The target is an antibiotic biosynthesis monooxygenase from Ensifer. Its binding site spans a helical surface, neighbouring strands and a loop region.

Target sequence: MTAYNCVRFRVRPGQEERFEQLFRSAGRDFEGLRKMALSKSADGSYFSIAEWESLEAIAAARPMMKANLDTFRDTLLELSQDLGVTDPISGEAIFEMAR

Starting minibinder, 94 residues: GPSPRTRDVRREVLAFARLAAPLSPGEYEQDVDVIAQIVAAAPTAEKILPLFRTLVDLLEGVAGDPEKLRNPRKRRALRRHVAKYRGVYERAAA

The two are predicted to dock like this:
Amino acid sequence: MTAYNCVRFRVRPGQEERFEQLFRSAGRDFEGLRKMALSKSADGSYFSIAEWESLEAIAAARPMMKANLDTFRDTLLELSQDLGVTDPISGEAIFEMAR
Amino acid sequence: GPSPRTRDVRREVLAFARLAAPLSPGEYEQDVDVIAQIVAAAPTAEKILPLFRTLVDLLEGVAGDPEKLRNPRKRRALRRHVAKYRGVYERAAA
Repeated sequence: MTAYNCVRFRVRPGQEERFEQLFRSAGRDFEGLRKMALSKSADGSYFSIAEWESLEAIAAARPMMKANLDTFRDTLLELSQDLGVTDPISGEAIFEMAR
Repeated sequence: GPSPRTRDVRREVLAFARLAAPLSPGEYEQDVDVIAQIVAAAPTAEKILPLFRTLVDLLEGVAGDPEKLRNPRKRRALRRHVAKYRGVYERAAA
């Protein structure tokens, strides 16, 4: 069943271009990944959103997603002592609509 | 419906995930949450047990590494949960 993975980041002031370049260049040939985007909100936060074929596909990709995070980790601010540099959420779709 | 063994193993994994998630930093909390959601829908103990082992192994690594989990009180708490649920896993997998 379709699943989504969303991650929020805060980027260190002055590191935005470097973060975006590293994020863009990270390898994402993951089985079951359908599409993804990186977005920037008005308050300067970034978030990624990815659509996957299943939660199992997300789980299988997690080791490489963590390796990708390590390539741009030093461009990120800690969100809190407890969260570290990412604030993720994942789940199966309970409703879908496509145009 | 699912067998008593399946229901018991599922209940244990979901209890472990519920205790571990608030102790885990975001990138590892994500793993916990995804595994828990898969376990909640899994049809059999045979499908659940590999995920249970994965969760125990993952969280043992987090609890043992100050670079992964800086808060020493959370590391101690997580280590205690990992020790308990490794035993639960091993009994269920026997």

The helical part of the site runs from target L55 to R73, the strands contribute residues such as N5, P88 and S90, and the loop region includes E78, D82 and L83. The binder meets it mainly through helix 2.

All structures and binding outcomes here come from computation, and none is measured. Each variant carries mutations in the binder and is compared with the parent, the best design so far.

## Variant 1: R70P

Predicted affinity falls with the loop mutation R70P. In the parent, binder R70 forms a salt bridge with target E78. Proline removes the charge and restricts the backbone, and either could matter, but the variant has no reliably modelled complex. The parent keeps R70.

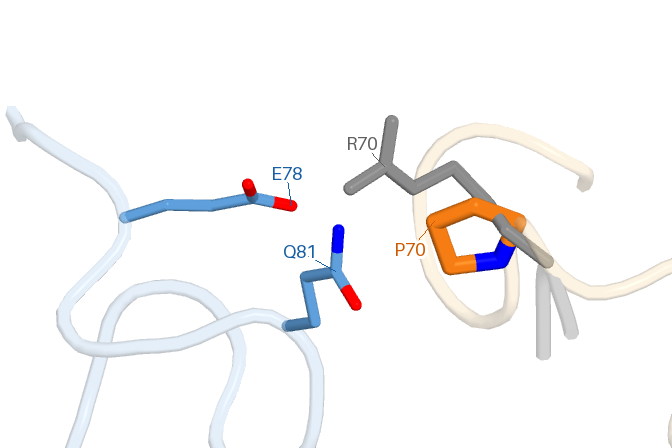
R70P near target E78 and Q81, with the old side chain gray, the new one orange and target residues blue. In every panel, a dashed line is a polar contact in that particular model; the discussion ignores those that don't recur across predictions.

## Variant 2: R70N

R70N is also predicted to diminish binding. The binder's placement is again uncertain. Asparagine lacks proline's rigidity but is also short and neutral, so losing the salt bridge to target E78 plausibly explains both results. The mutation is dropped.

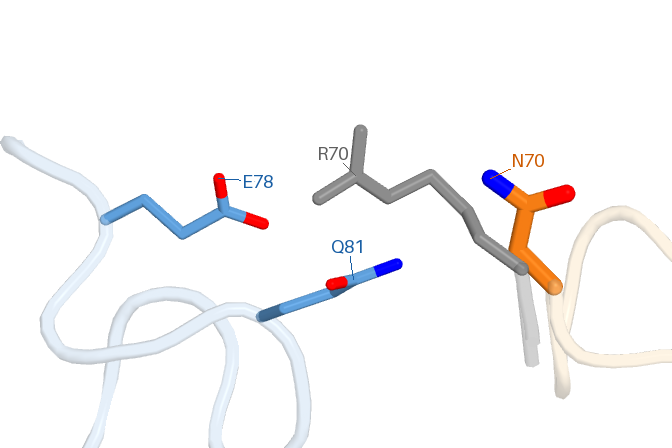
R70N beside target E78 and Q81.

## Variant 3: D31Y

With D31Y in helix 2, computed binding goes down sharply. Binder D31 lies against target R62 and forms salt bridges with both R62 and K66. The variant cannot be placed with confidence, but a bulky, neutral ring seems a poor substitute for a carboxylate between positive charges. D31 stays.

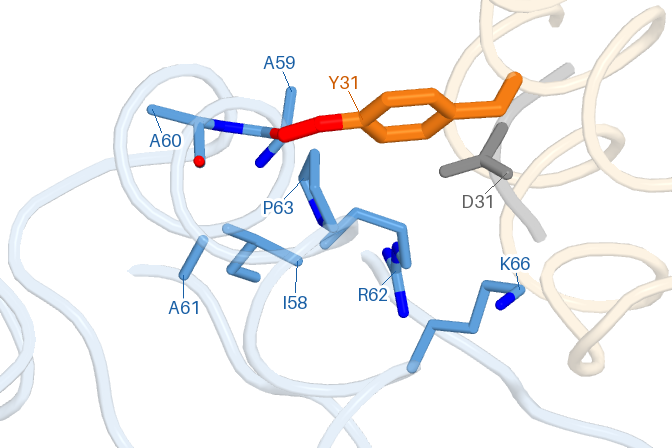
D31Y with surrounding target residues, including A59, R62 and K66.

## Variant 4: V34Y and I38V

Predicted affinity is lower when V34Y and I38V are combined in helix 2. In the parent, V34 rests on target A59, and I38 on target L55 and E56. Tyrosine may crowd the first spot while valine underfills the second, but there is no dependable structure and the effects cannot be separated. Neither is kept.

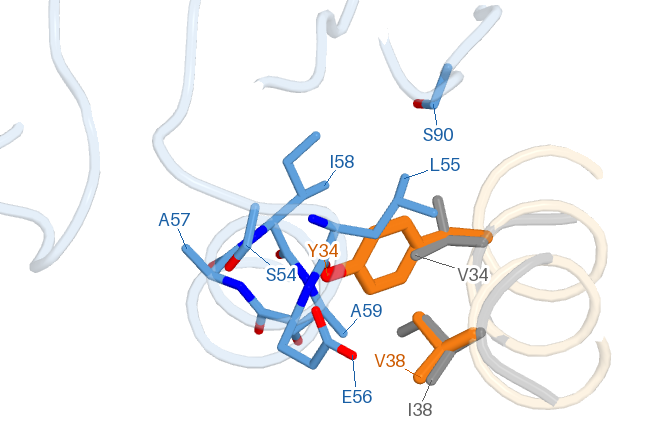
V34Y and I38V laid onto the parent's pose, near target L55, E56 and A59.

## Variant 5: E27R

E27R, in helix 2, is predicted to diminish binding greatly. Binder E27 forms a salt bridge with target R73, lies against L69 and hydrogen-bonds through its backbone to R62. Arginine's contacts are uncertain, though reversing the charge probably brings repulsion from this basic patch. The parent is unchanged.

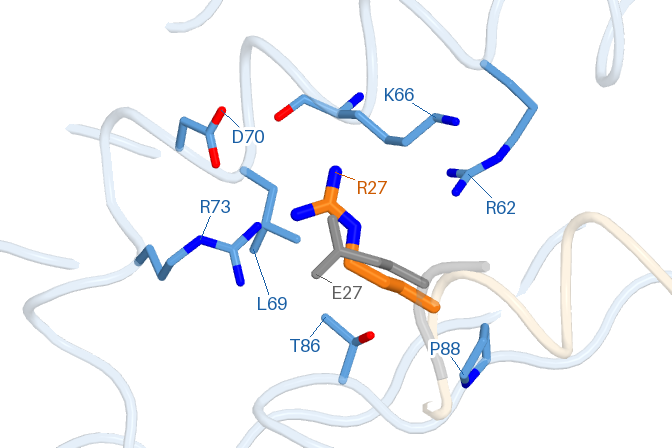
E27R overlaid on the parent's pose, with target R62, K66, L69 and R73.

## Variant 6: D31Q and R70L

Pairing D31Q in helix 2 with R70L in the loop makes predicted affinity fall steeply. Both remove charges used in salt bridges, to target R62 and K66 and to target E78 respectively. No trustworthy complex emerges, and this variant cannot apportion the loss. Both mutations are dropped.

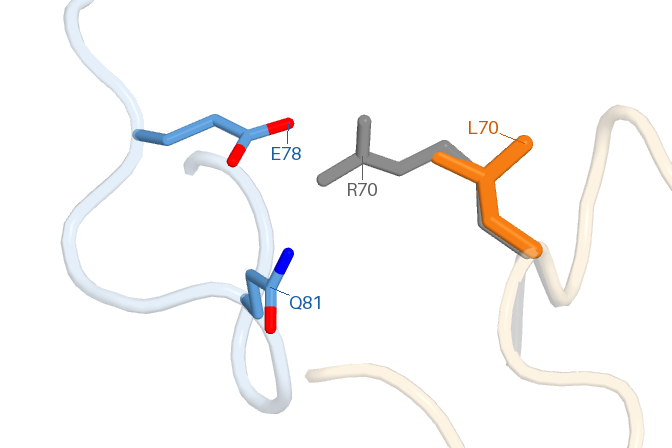
R70L laid onto the parent's pose, near target E78 and Q81.

## Variant 7: A41K

With A41K in helix 2, predicted affinity rises sharply. Alanine has no consistent contact with the target, whereas the long, positive lysine reaches target E92 and forms a salt bridge, the likely source of the gain. Elsewhere, binder V34 gains contact with target I58, binder Q30 loses its hydrogen bond to target S90, and binder E27 comes near the like-charged target D70. This variant becomes the parent.

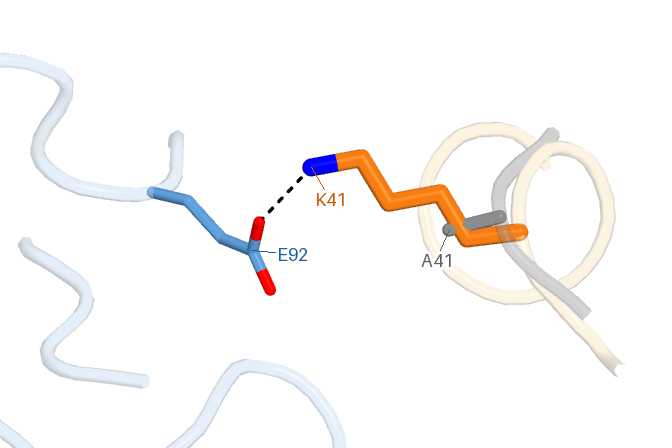
A41K with target E92.

## Variant 8: L58W

Computed binding goes down markedly with L58W in helix 3. Leucine only grazes target K66, while tryptophan presses against it. Binder Y28 loses its own contact with K66, binder V34 leaves target I58, and binder E27 moves away from target D70. The large ring may disturb how helix 2 sits, so the added contact comes at a cost. The parent keeps L58.

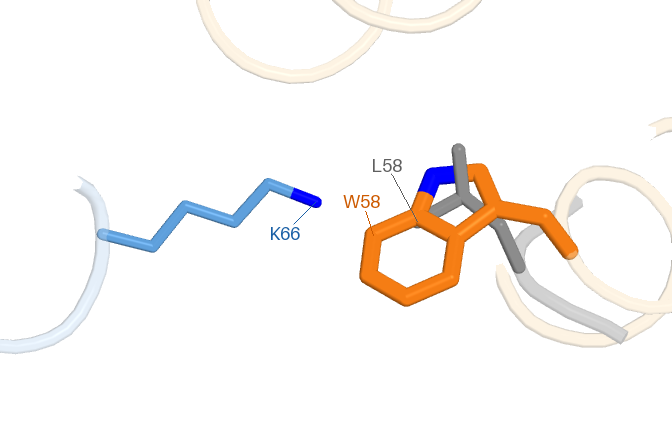
L58W beside target K66.

## Variant 9: D31Q

On its own, D31Q gives much lower predicted affinity. Glutamine can hydrogen-bond but cannot replace the salt bridges to target R62 and K66, and the binder's position becomes uncertain. Together with D31Y, this suggests that the position needs negative charge and that polarity is not enough. D31 stays.

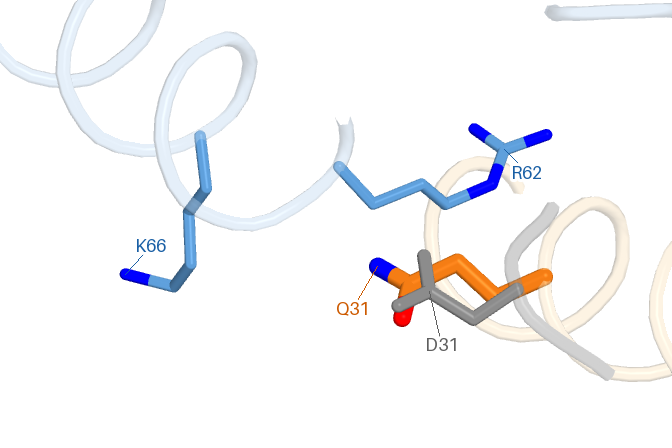
D31Q with target R62 and K66.

## Variant 10: E29Q

E29Q, in helix 2, is predicted to boost binding. The glutamate brushes target P88, and the glutamine makes equally faint contact with target D82 and L83. These contacts explain little, although removing a negative charge near D82 may ease repulsion. E29Q joins A41K in the parent.

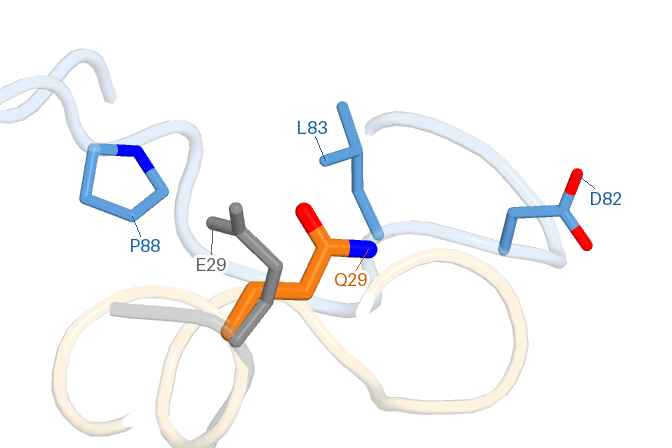
E29Q near target D82, L83 and P88.

## Variant 11: L58I

Predicted affinity is essentially unchanged by L58I in helix 3. Like leucine, isoleucine only skims target K66, and its similar size presumably avoids the disturbance seen with tryptophan. The parent stays as it is.

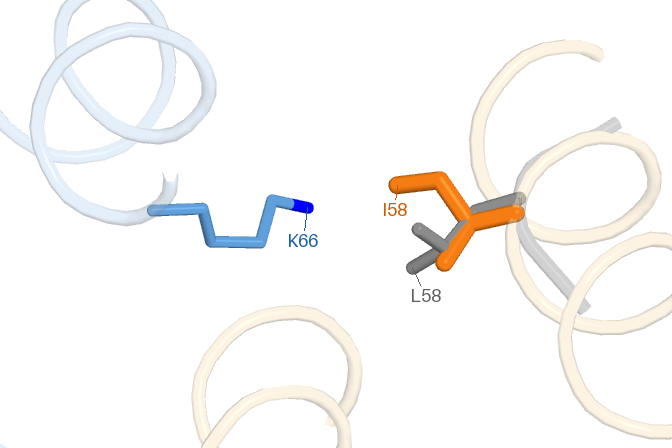
L58I beside target K66.

## Variant 12: Q30I

With Q30I in helix 2, computed binding goes down steeply. Binder Q30 hydrogen-bonds to target N5 and R62 while nestling against R62 and P88. The variant has no reliable placement, possibly because a branched, nonpolar side chain leaves those polar groups without a partner. Q30 is retained.

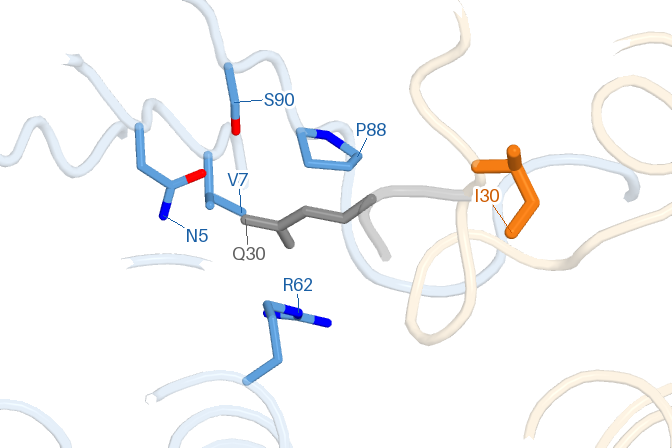
Q30I overlaid on the parent's pose, among target N5, V7, R62, P88 and S90.

## Variant 13: S24V and L58I

Predicted affinity is higher with S24V in a loop and L58I in helix 3. Before and after, binder position 24 has only marginal contact with target D82, as does position 58 with target K66. Binder D31 also stops resting against target R62, though their salt bridge remains. The contacts do not explain the gain. Since L58I alone makes little difference, S24V probably contributes, by itself or in combination. Both enter the parent.

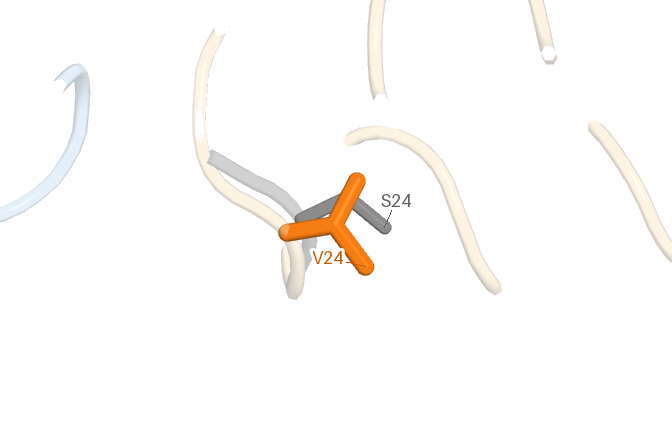
S24V, with no target residue close enough to be drawn.

## Variant 14: P25D and Q30W

Together, P25D in a loop and Q30W in helix 2 are predicted to diminish binding greatly. Tryptophan spreads over target N5, I58, R62, M65, P88 and S90 and hydrogen-bonds to S90, but lacks glutamine's hydrogen bonds to N5 and R62. Binder E27 loses a backbone hydrogen bond to target T86, and binder V34 loses contact with target I58.

Like the proline, binder D25 only brushes the target loop at D82 and L83, now also at G84. Lost hydrogen bonds, crowding or repulsion from D82 could each contribute, and neither mutation is tested alone. Both are dropped.

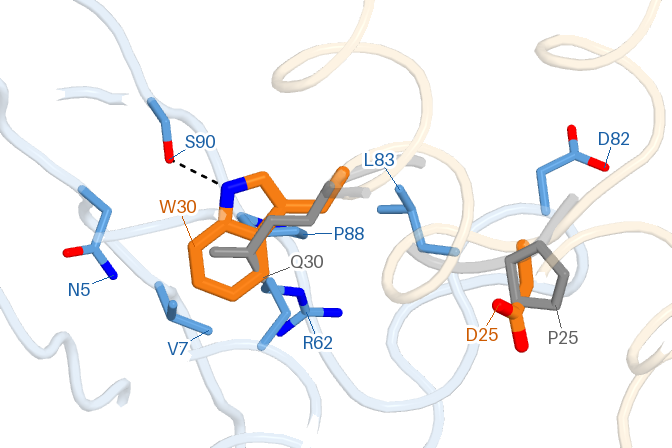
Q30W and P25D with target N5, R62, D82, L83, P88 and S90.

## Variant 15: Q37D

Predicted affinity falls a long way with Q37D in helix 2. Binder Q37 lies against target L55 and hydrogen-bonds to the backbone of target S90. The new contacts are uncertain, but aspartate is shorter, lacks the amide donor and may be repelled by target E92. Q37 stays.

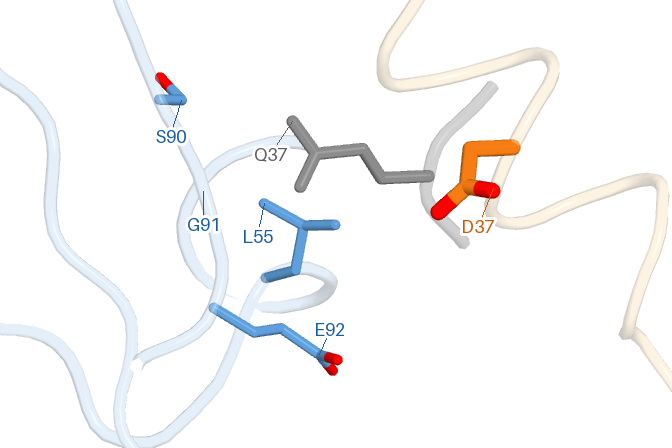
Q37D near target L55, S90, G91 and E92.

## Variant 16: I38G

I38G, in helix 2, gives far lower predicted affinity. Glycine hardly reaches target L55 and E56, where isoleucine sits snugly, and the binder shifts. Binder E27 and D31 gain contacts with target K66, and binder L51 with target A59. However, binder G26 loses its backbone hydrogen bond with target L83, and E27 loses its contacts with target R62 and L69. The isoleucine probably helps seat the helix, which glycine may also destabilize. The parent keeps I38.

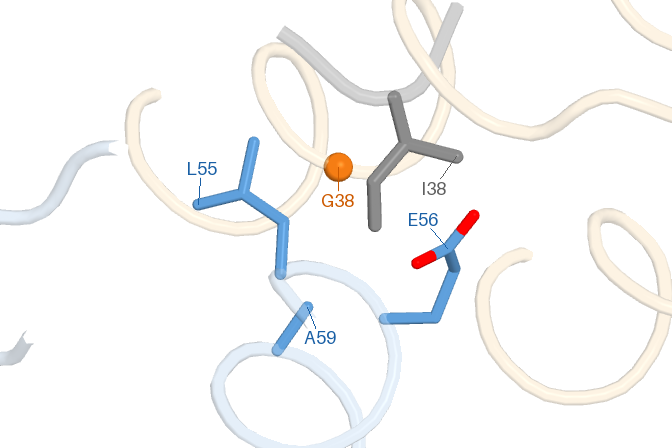
I38G with target L55, E56 and A59.

## Final design

The best design is variant 13, carrying S24V, E29Q, A41K and L58I. Its predicted affinity is much higher than the starting design's, and its interface is modelled with confidence.

Final sequence: GPSPRTRDVRREVLAFARLAAPLVPGEYQQDVDVIAQIVAKAPTAEKILPLFRTLVDILEGVAGDPEKLRNPRKRRALRRHVAKYRGVYERAAA

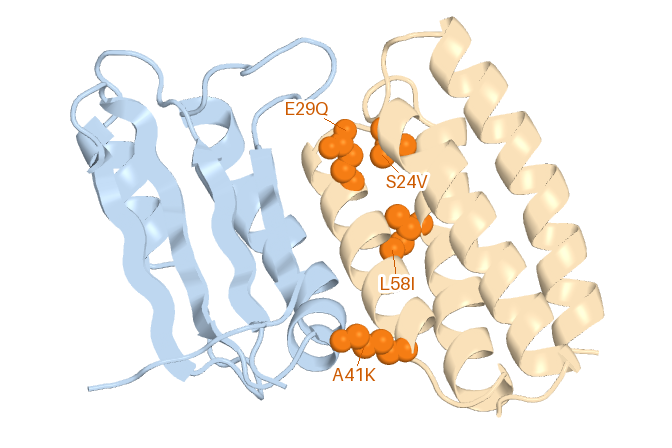
The final complex, with the target pale blue, the binder pale orange and side chains that differ from the start as orange spheres.

## What this target wants

The predictions favor a binder whose helix 2 matches the site's charges. Acidic binder E27 and D31 meet target R73, R62 and K66, while binder K41 reaches target E92. Outside that helix, basic binder R70 and K74 pair with target E78 and D82.

They also favor glutamine at binder positions 30 and 37, for hydrogen bonds to target N5, R62 and the S90 backbone. Aliphatic side chains at binder positions 34 and 38 cover target L55, E56, I58 and A59. Binder Y28 rests on target K66, and the backbone of binder G26 pairs with target L83. At the binder's margins, neutral Q29 and V24 are preferred, with a leucine-sized residue at 58.

The changes predicted to diminish binding, and so best avoided, are reversing the charge at binder position 27, neutralizing 31 or 70, replacing the glutamine at 30 or 37, removing the side chain at 38 and adding a bulky ring at 58.